User: The target is the nucleotidyl transferase AbiEii toxin of a Paenibacillus type IV toxin-antitoxin system.

Target sequence: MDNAEPLLQAIEIIARAAAPAGAQWLIGGSTGLLLRGLELAVPPRDLDLYADDEAAGIMHEALRAYAVDEPQLSVSPIYRSVLSHYNVSGVQVELVGGFVVESGSNRYAVEVEDVLNPLRTPVAAGPYTVGVAPLAHELWFNVLRAREDRVALIAARMRKEQGLHTDALRLIASRNRLSAELRQHVSQLLI

Starting minibinder: SLREIFRRRFLERYGYESDEFDEFMEEFLRRYRRSGRRLSLEELLDEGFEEYDEMINEEFRGI

Computed backbone of the complex, before any changes:
């Protein structure tokens, strides 16, 4: 049985709380993959959201009733983000604001408003329609963090949906510093 | 103090002050003091930042 029901209930609550503010946000990570019908070895129990820095602040105010902390900048050699956490109907939610992923000379700055939101997949959550980040984002993210299991899973889906993700992959690459070697590697995954 | 040295190194490395790092650092130093190990300052800093970076990486693994 699909374990998406608690996640969808939390997403509906988030969508209702966030609707008046009009901030742009997307569902990502393993829950995004689950909502696309990818078969994960371990079903997600947590919910990960993406937003740009400004929108993440607006989202935090809209979700304050559920907040378990305040937004905190988090930087490491690989990741930069402003993180905040929520408990929504028993589901743990992480809002990842202004996400940047670096690996060697490669740098991917996640742009929700300008890049991912126009490429989103709509999903119903009760009376609301919410956005799921494009597979192209998840492929770049998982390649950069070297999650080979996720890369294989995503690439397999993209091969079945031949041609549907190429423009999104190229758009993300055009706005970021992704080496020719990395772009060639990703292209090979899709053949 | 070790605390001040860790905070300065973090600020030098990342350019901001972090409550998350401060919480990690306090726990890390408590574990070190209990361990009885004798590390040089640079060894201690290296080990601490490596462990911090792994903690951050693990946080994002679930995404």
């Amino acid at each position: 049985m699909d374990n998406a029901e608690p996640l969808l209930q939390a997403i509906e609550i988030i969508a209702r709380a966030a609707a008046p503010a009009g901030a742009q946000w997307l569902i990502g990570g393993s829950t995004g993959l689950l909502l696309r019908g990818l078969e994960l070895a371990v079903p997600p129990r947590d919910l990960d959201l993406y937003a740009d820095d400004e929108a993440a602040g607006i989202m935090h105010e809209a979700l304050r009733a559920y907040a378990v902390d305040e937004p905190q900048l988090s930087v490491s050699p690989i990741y930069r983000s402003v993180l905040s956490h929520y408990n929504v109907s028993g589901v743990q939610v992480e809002l990842v604001g202004g996400f940047v992923v670096e690996s060697g000379s490669n740098r991917y700055a996640v742009e929700v408003e300008d890049v991912l939101n126009p490429l989103r997949t709509p999903v119903a959550a009760g009376p609301y329609t919410v956005g799921v980040a494009p597979l192209a984002h998840e492929l770049w993210f998982n390649v950069l963090r070297a999650r080979e299991d996720r890369v294989a899973l995503i690439a397999a889906r993209m091969r079945k949906e031949q041609g549907l993700h190429t423009d999104a992959l190229r758009l993300i690459a055009s706005r970021n510093r992704l080496s020719a070697e990395l772009r060639q590697h990703v292209s090979q995954l899709l053949i | 103090s070790l605390r001040e040295i860790f905070r300065r190194r973090f600020l030098e490395r990342y350019g901001y002050e972090s409550d998350e790092f401060d919480e990690f650092m306090e726990e890390f130093l408590r574990r070190y003091r209990r361990s009885g190990r004798r590390l040089s300052l640079e060894e201690l800093l290296d080990e601490g930042f490596e462990e911090y970076d792994e903690m951050i990486n693990e946080e994002f693994r679930g995404i």

How does this design sit on the target?

Model: The binder is a 63-residue chain with three helices, and it has no reliably predicted position on the target. All structures and effects discussed here come from computation, not from experiment. Each candidate alters the binder and is compared with the current lead, the best design up to that point.

User: What does Ile56Met do?

Model: It is predicted to weaken binding. The substitution trades a branched hydrophobic side chain in helix 3 for a longer, more flexible one. Neither version can be placed with confidence, so contacts cannot explain the loss.

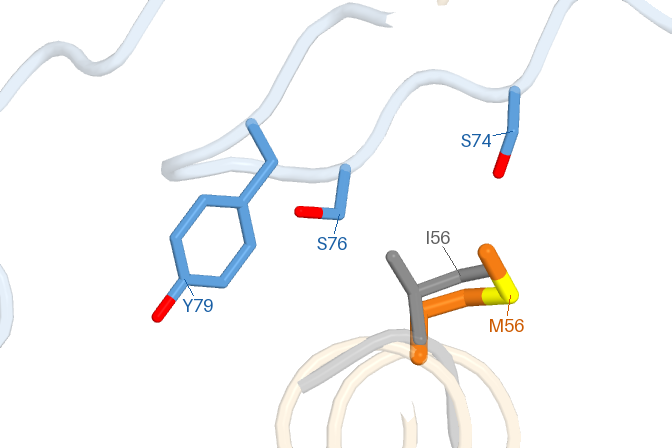
Ile56Met, with the old binder side chain in gray, the new one in orange, and target Ser74, Ser76 and Tyr79 in blue. Only one of the repeated predictions is pictured each time, with dashes for its possible hydrogen bonds; only those that persist from model to model count as bonds in the text.

User: And Glu20Met/Glu59Pro?

Model: The pair is computed to be unfavorable. It removes a negative charge from each of helices 2 and 3, and the placement stays uncertain. Proline may disturb helix 3, but the two effects cannot be separated.

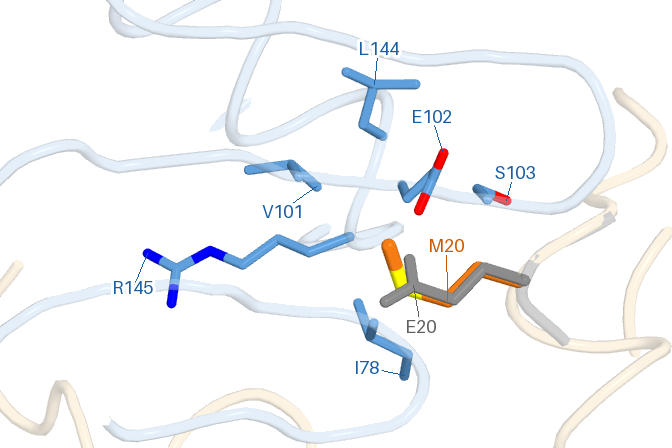
Glu20Met, with the old binder laid onto the new pose, near target Ile78, Glu102, Leu144 and Arg145.

User: How does Ile63Phe fare?

Model: Predicted binding is about the same, although this candidate does take a well-defined pose. In the binder's terminal loop, Phe63 rests against target Gly29, Asp48, Tyr50, Val96 and Phe141. Its backbone hydrogen-bonds to the backbone of target Ser30 and to target Arg150. The ring appears to be tolerated, but the current lead keeps isoleucine.

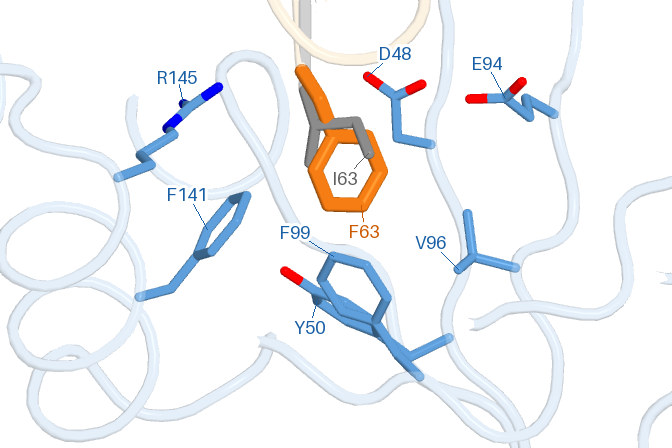
Ile63Phe among target Asp48, Tyr50, Val96, Phe99 and Phe141.

User: What about Arg61Trp?

Model: Predicted affinity is lower. A flexible, positively charged side chain in helix 3 becomes a bulky aromatic one. Without a dependable pose for either design, the cause remains open.

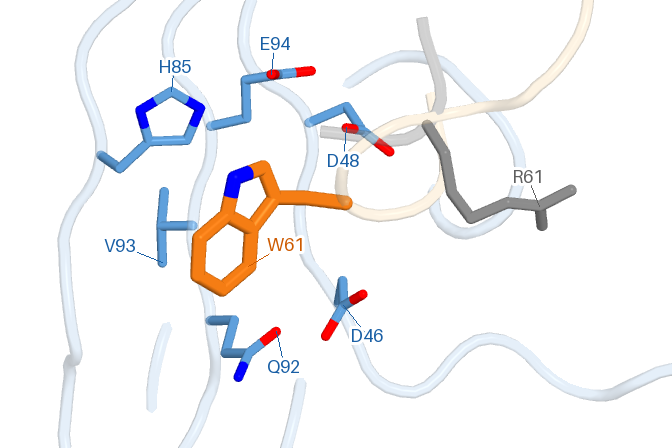
Arg61Trp, with the old binder laid onto the new pose, near target Asp46, Asp48, His85 and Glu94.

User: What happens with Glu59Gly?

Model: Predicted binding is weaker. Glycine removes the side chain and makes the backbone more flexible, which could loosen helix 3. That is an inference from general chemistry, since the binding position is unresolved.

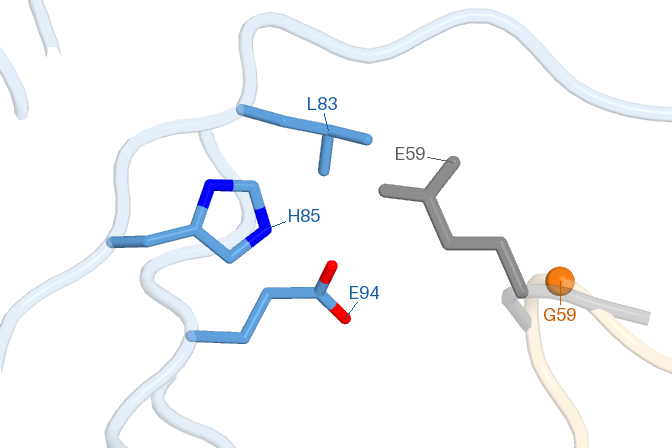
Glu59Gly beside target Leu83, His85 and Glu94.

User: How does Ile63Glu compare?

Model: It is computed to be unfavorable, and it yields no trustworthy pose. If the binder's tail belongs where Phe63 sits, a carboxylate would probably be a poor match for the hydrophobic groups there and for target Asp48.

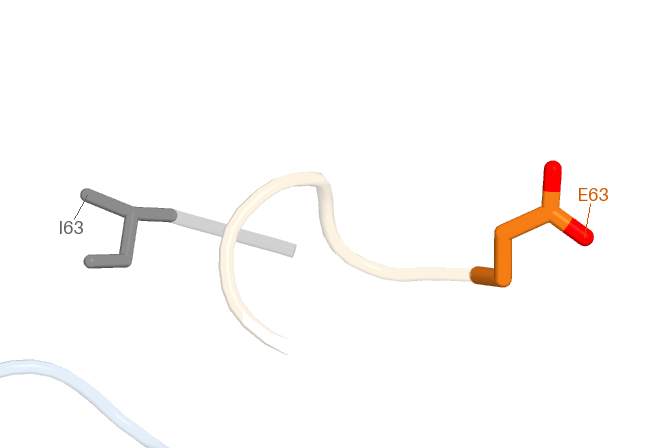
Ile63Glu, with the old binder laid onto the new pose and no target residue close enough to draw.

User: And Ile63Tyr?

Model: This substitution is predicted to weaken binding. Tyrosine differs from the tolerated phenylalanine only by a hydroxyl, which suggests that the added polarity or length is unwelcome. No reliable contacts are available to confirm this.

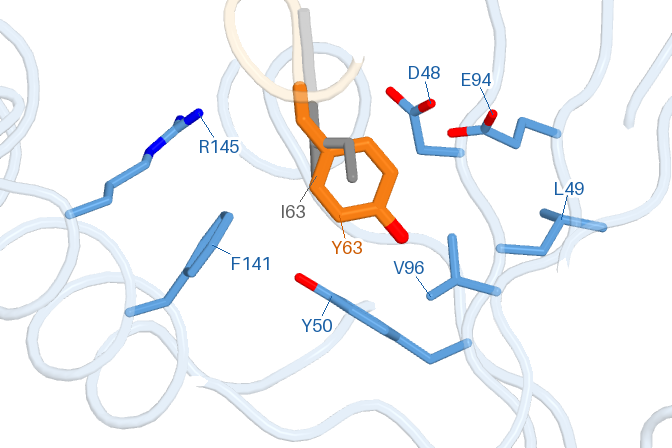
Ile63Tyr among target Asp48, Tyr50, Val96 and Phe141.

User: What does Asp19Leu do?

Model: Predicted affinity is essentially unchanged. Replacing an acidic side chain in helix 2 with a hydrophobic one leaves the placement unsettled. The starting design remains the current lead.

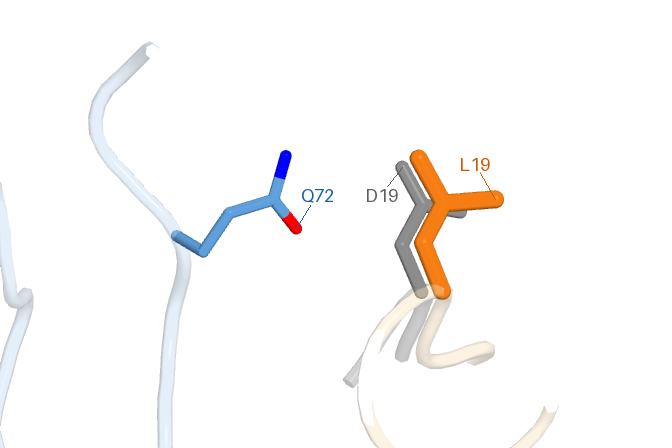
Asp19Leu near target Gln72.

User: What about Asp53Glu?

Model: It is predicted to strengthen binding greatly, and this candidate becomes the current lead. The binder now adopts a clear pose, with Glu53 in helix 3 lying against Pro77 in a target loop. The charge is the same, so the extra methylene may supply the reach needed to meet the proline ring. Glutamate also suits helices better than aspartate does, which could contribute.

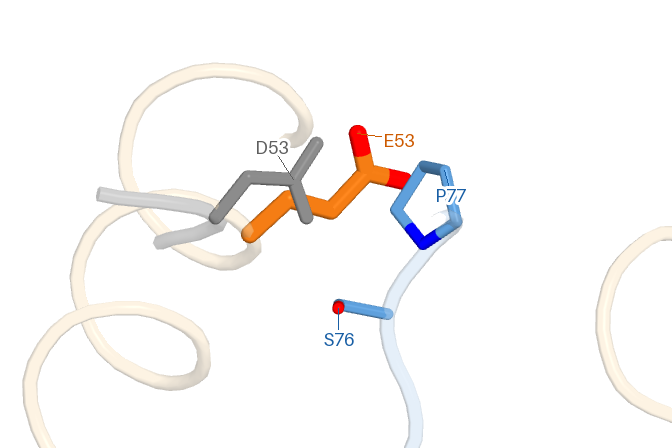
Asp53Glu beside target Ser76 and Pro77.

User: With Glu53 in place, how does Phe60Ile fare?

Model: Predicted binding is weaker. Binder Phe60, in helix 3, nestles among target Ser74, Tyr79, Ser81, Leu83 and Phe99. Isoleucine keeps Tyr79, Phe99 and the backbone hydrogen bond to target Arg145, and adds target Phe141, but loses both serines and Leu83. Binder Ile63 also loses target Tyr50. New contacts from binder Glu53 to target Ser76 and binder Glu59 to target His85 apparently cannot make up for the ring's broad coverage.

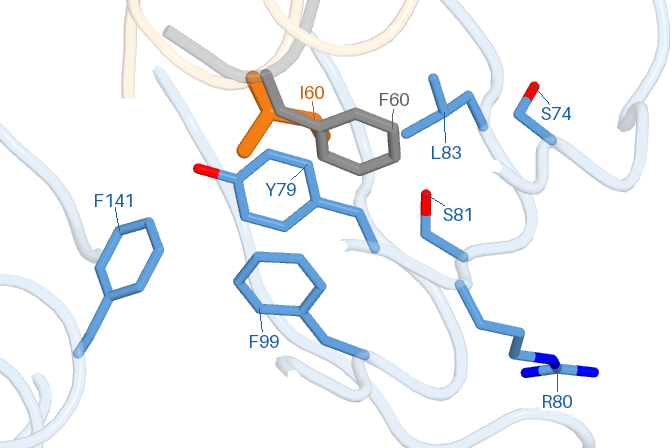
Phe60Ile among target Ser74, Tyr79, Ser81, Leu83, Phe99 and Phe141.

User: And Gly62Asn?

Model: It is computed to be roughly neutral and is not kept. The loop glycine only grazes target Ser30 and Asp48, and asparagine is similarly peripheral, brushing target Asp48 and Arg145. Binder Glu59 gains a hydrogen bond to target His85 with no evident benefit.

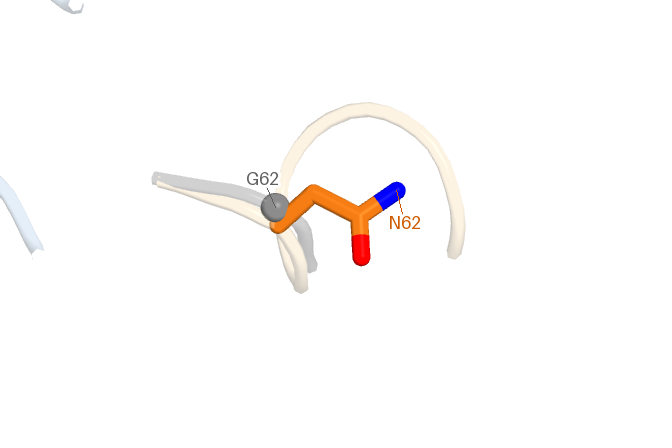
Gly62Asn, with no target residue near enough to be shown.

User: What happens with Tyr52Met?

Model: Predicted affinity is far lower. Binder Tyr52, in helix 3, makes only glancing contact with target Val75, yet with methionine the binder can no longer be placed reliably. So small a contact does not explain the loss. The ring might instead support the binder's own fold.

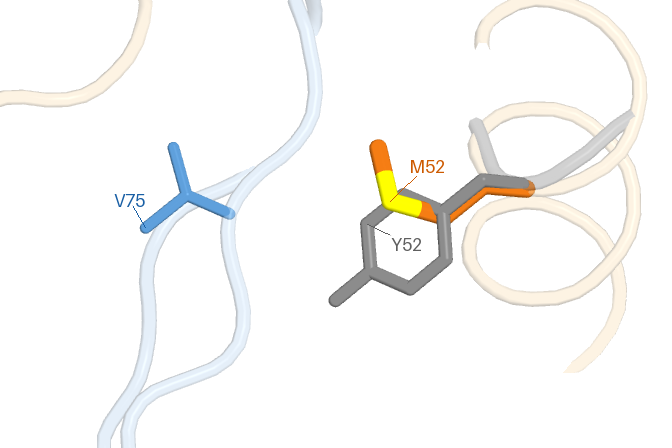
Tyr52Met, laid onto the earlier design's pose, near target Val75.

User: How does Glu20Gln/Phe60Tyr compare?

Model: The pair is computed to be favorable, and both substitutions join the current lead. Binder Tyr60 keeps the phenylalanine's contacts and adds hydrogen bonds to the backbones of target Ser74 and Ser81 and to the Ser81 side chain. In helix 2, binder Glu20 lies against target Gln72 and hydrogen-bonds to Ser74, whereas Gln20 only skims those two and target Leu73. The tyrosine hydroxyl is a plausible source of the gain, but neither substitution is tested alone.

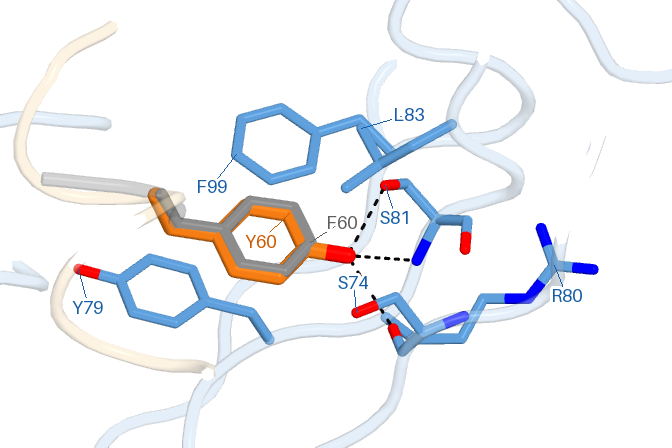
Phe60Tyr among target Ser74, Tyr79, Ser81, Leu83 and Phe99.

User: What does Glu59Leu do?

Model: Predicted binding is much stronger, making this candidate the current lead. Binder Glu59 hydrogen-bonds to target His85 but sits close to the like charge of target Glu94. Leucine gives up that bond and settles against Leu83 on a target strand. Binder Gln20 also gains a hydrogen bond to target Ser74, and binder Ile56 now meets target Ser74 and Val75. Glycine removes the charge too, yet is unfavorable in the starting design, so leucine probably helps by combining relief from repulsion with hydrophobic contact and a stable helix.

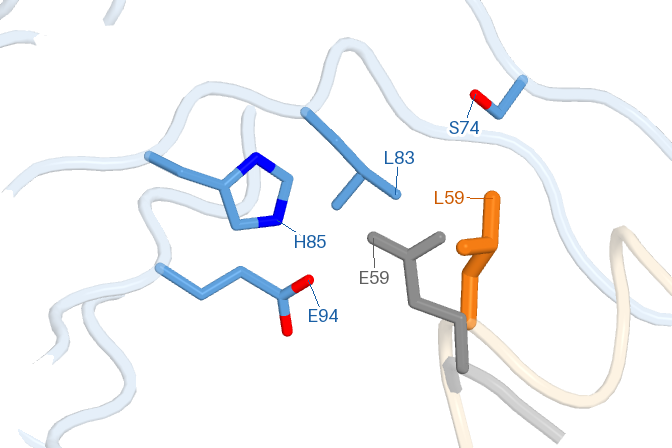
Glu59Leu beside target Ser74, Leu83, His85 and Glu94.

User: What about Tyr16Asp?

Model: It is predicted to weaken binding sharply. Binder Tyr16, in the loop after helix 1, covers target Leu73 and Val75 and hydrogen-bonds to the Leu73 backbone. Aspartate retains only packing with Leu73, and binder Ile63 loses target Phe99. Binder Phe10, Ser18 and Gln20 pick up contacts with target Val75, Leu73 and Gln72, respectively, without compensating. A short, charged side chain seems ill suited to this hydrophobic stretch of strand.

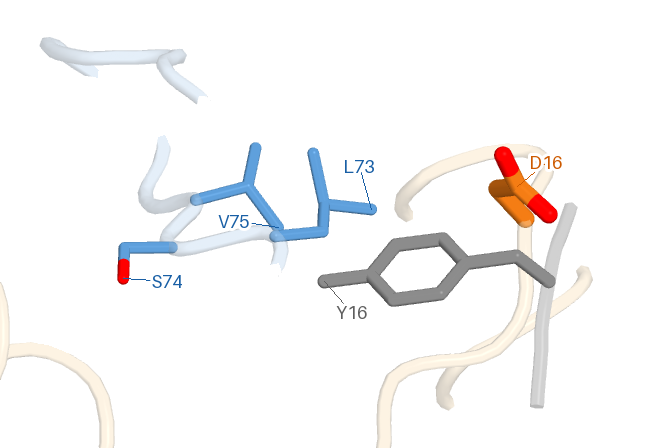
Tyr16Asp beside target Leu73, Ser74 and Val75.

User: And Glu53Gln/Arg61Met?

Model: Together they are computed to be highly unfavorable. In the current lead, Glu53 touches target Pro77, and the backbone of binder Arg61 hydrogen-bonds to target Arg145 and Arg147. With both helix 3 charges removed, the pose becomes uncertain. The new residues could in principle make the same contacts, so the reason is unclear, and neither substitution can be singled out.

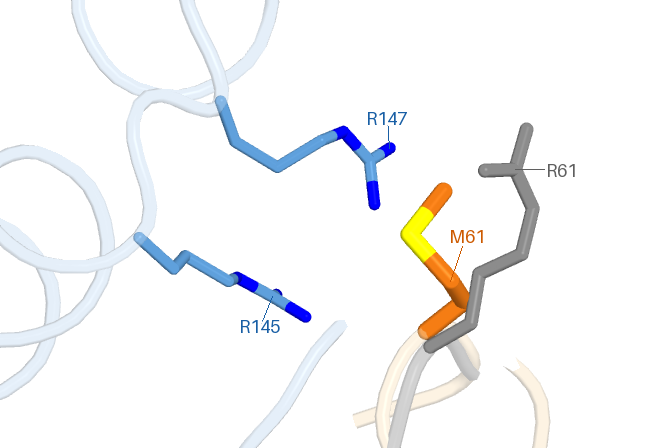
Arg61Met near target Arg145 and Arg147.

User: How does Ile63Pro fare?

Model: Predicted affinity is much lower. Binder Ile63 tucks among target Asp48, Tyr50, Val96, Phe99 and Phe141, while its backbone hydrogen-bonds to target Arg145 and Arg150. With proline, no dependable pose remains. Its compact ring may fill the pocket poorly and restrict the backbone that meets the arginines.

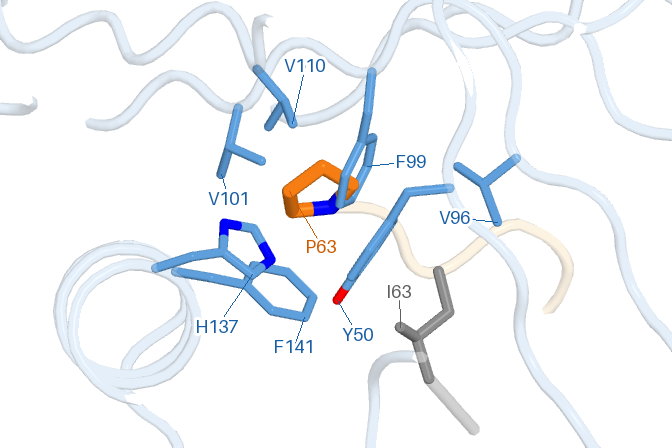
Ile63Pro, laid onto the earlier design's pose, among target Tyr50, Val96, Phe99 and Phe141.

User: What happens with Tyr60Met?

Model: Predicted binding is far weaker, and the binder loses its defined placement. Methionine has neither the flat ring that lies among target Tyr79, Leu83 and Phe99 nor the hydroxyl that bonds to target Ser74 and Ser81. Together with the isoleucine result, this suggests a preference for an aromatic side chain.

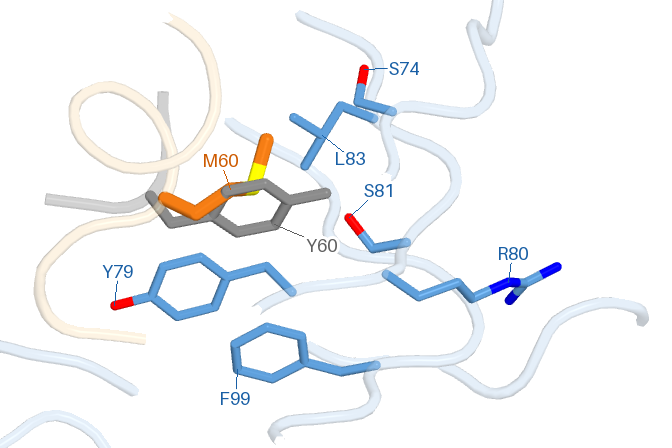
Tyr60Met, laid onto the earlier design's pose, among target Ser74, Tyr79, Ser81, Leu83 and Phe99.

User: Which design is best overall?

Model: The design carrying Glu20Gln/Asp53Glu/Glu59Leu/Phe60Tyr ranks highest, with predicted binding far stronger than that of the start.

Its sequence is: SLREIFRRRFLERYGYESDQFDEFMEEFLRRYRRSGRRLSLEELLDEGFEEYEEMINELYRGI

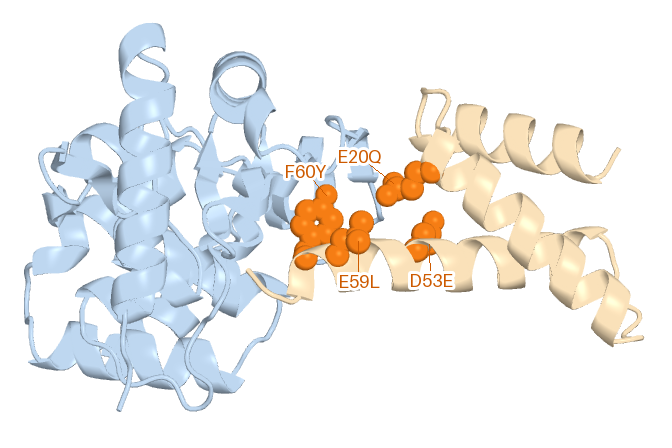
The whole final complex, with the target in pale blue, the binder in pale orange, and side chains that differ from the start as orange spheres.

User: What does this target want from a binder?

Model: The predictions favor an interface carried mainly by helix 3 and the tail. Binder position 60 suits an aromatic ring, with tyrosine also able to hydrogen-bond to target Ser74 and Ser81. Position 59 favors leucine against target Leu83 over an acid near target Glu94, and position 53 favors glutamate over aspartate beside target Pro77. Binder Ile56 packs along target Ser74 to Ser76, and binder Asn57 bonds to that Ser76. Position 63 suits a hydrophobic side chain such as isoleucine or phenylalanine, while the backbones of binder residues 61 and 63 engage the target's arginines.

Alongside these, binder Tyr14 and Tyr16 cover the target strand around Val75, and binder Gln20 reaches target Gln72 and Ser74. The predictions also favor keeping binder Tyr52 and Arg61, though contacts do not show why.

In the binder, they argue against methionine at 56, glycine and possibly proline at 59, isoleucine or methionine at 60, glutamate, tyrosine or proline at 63, and a short acidic side chain at 16.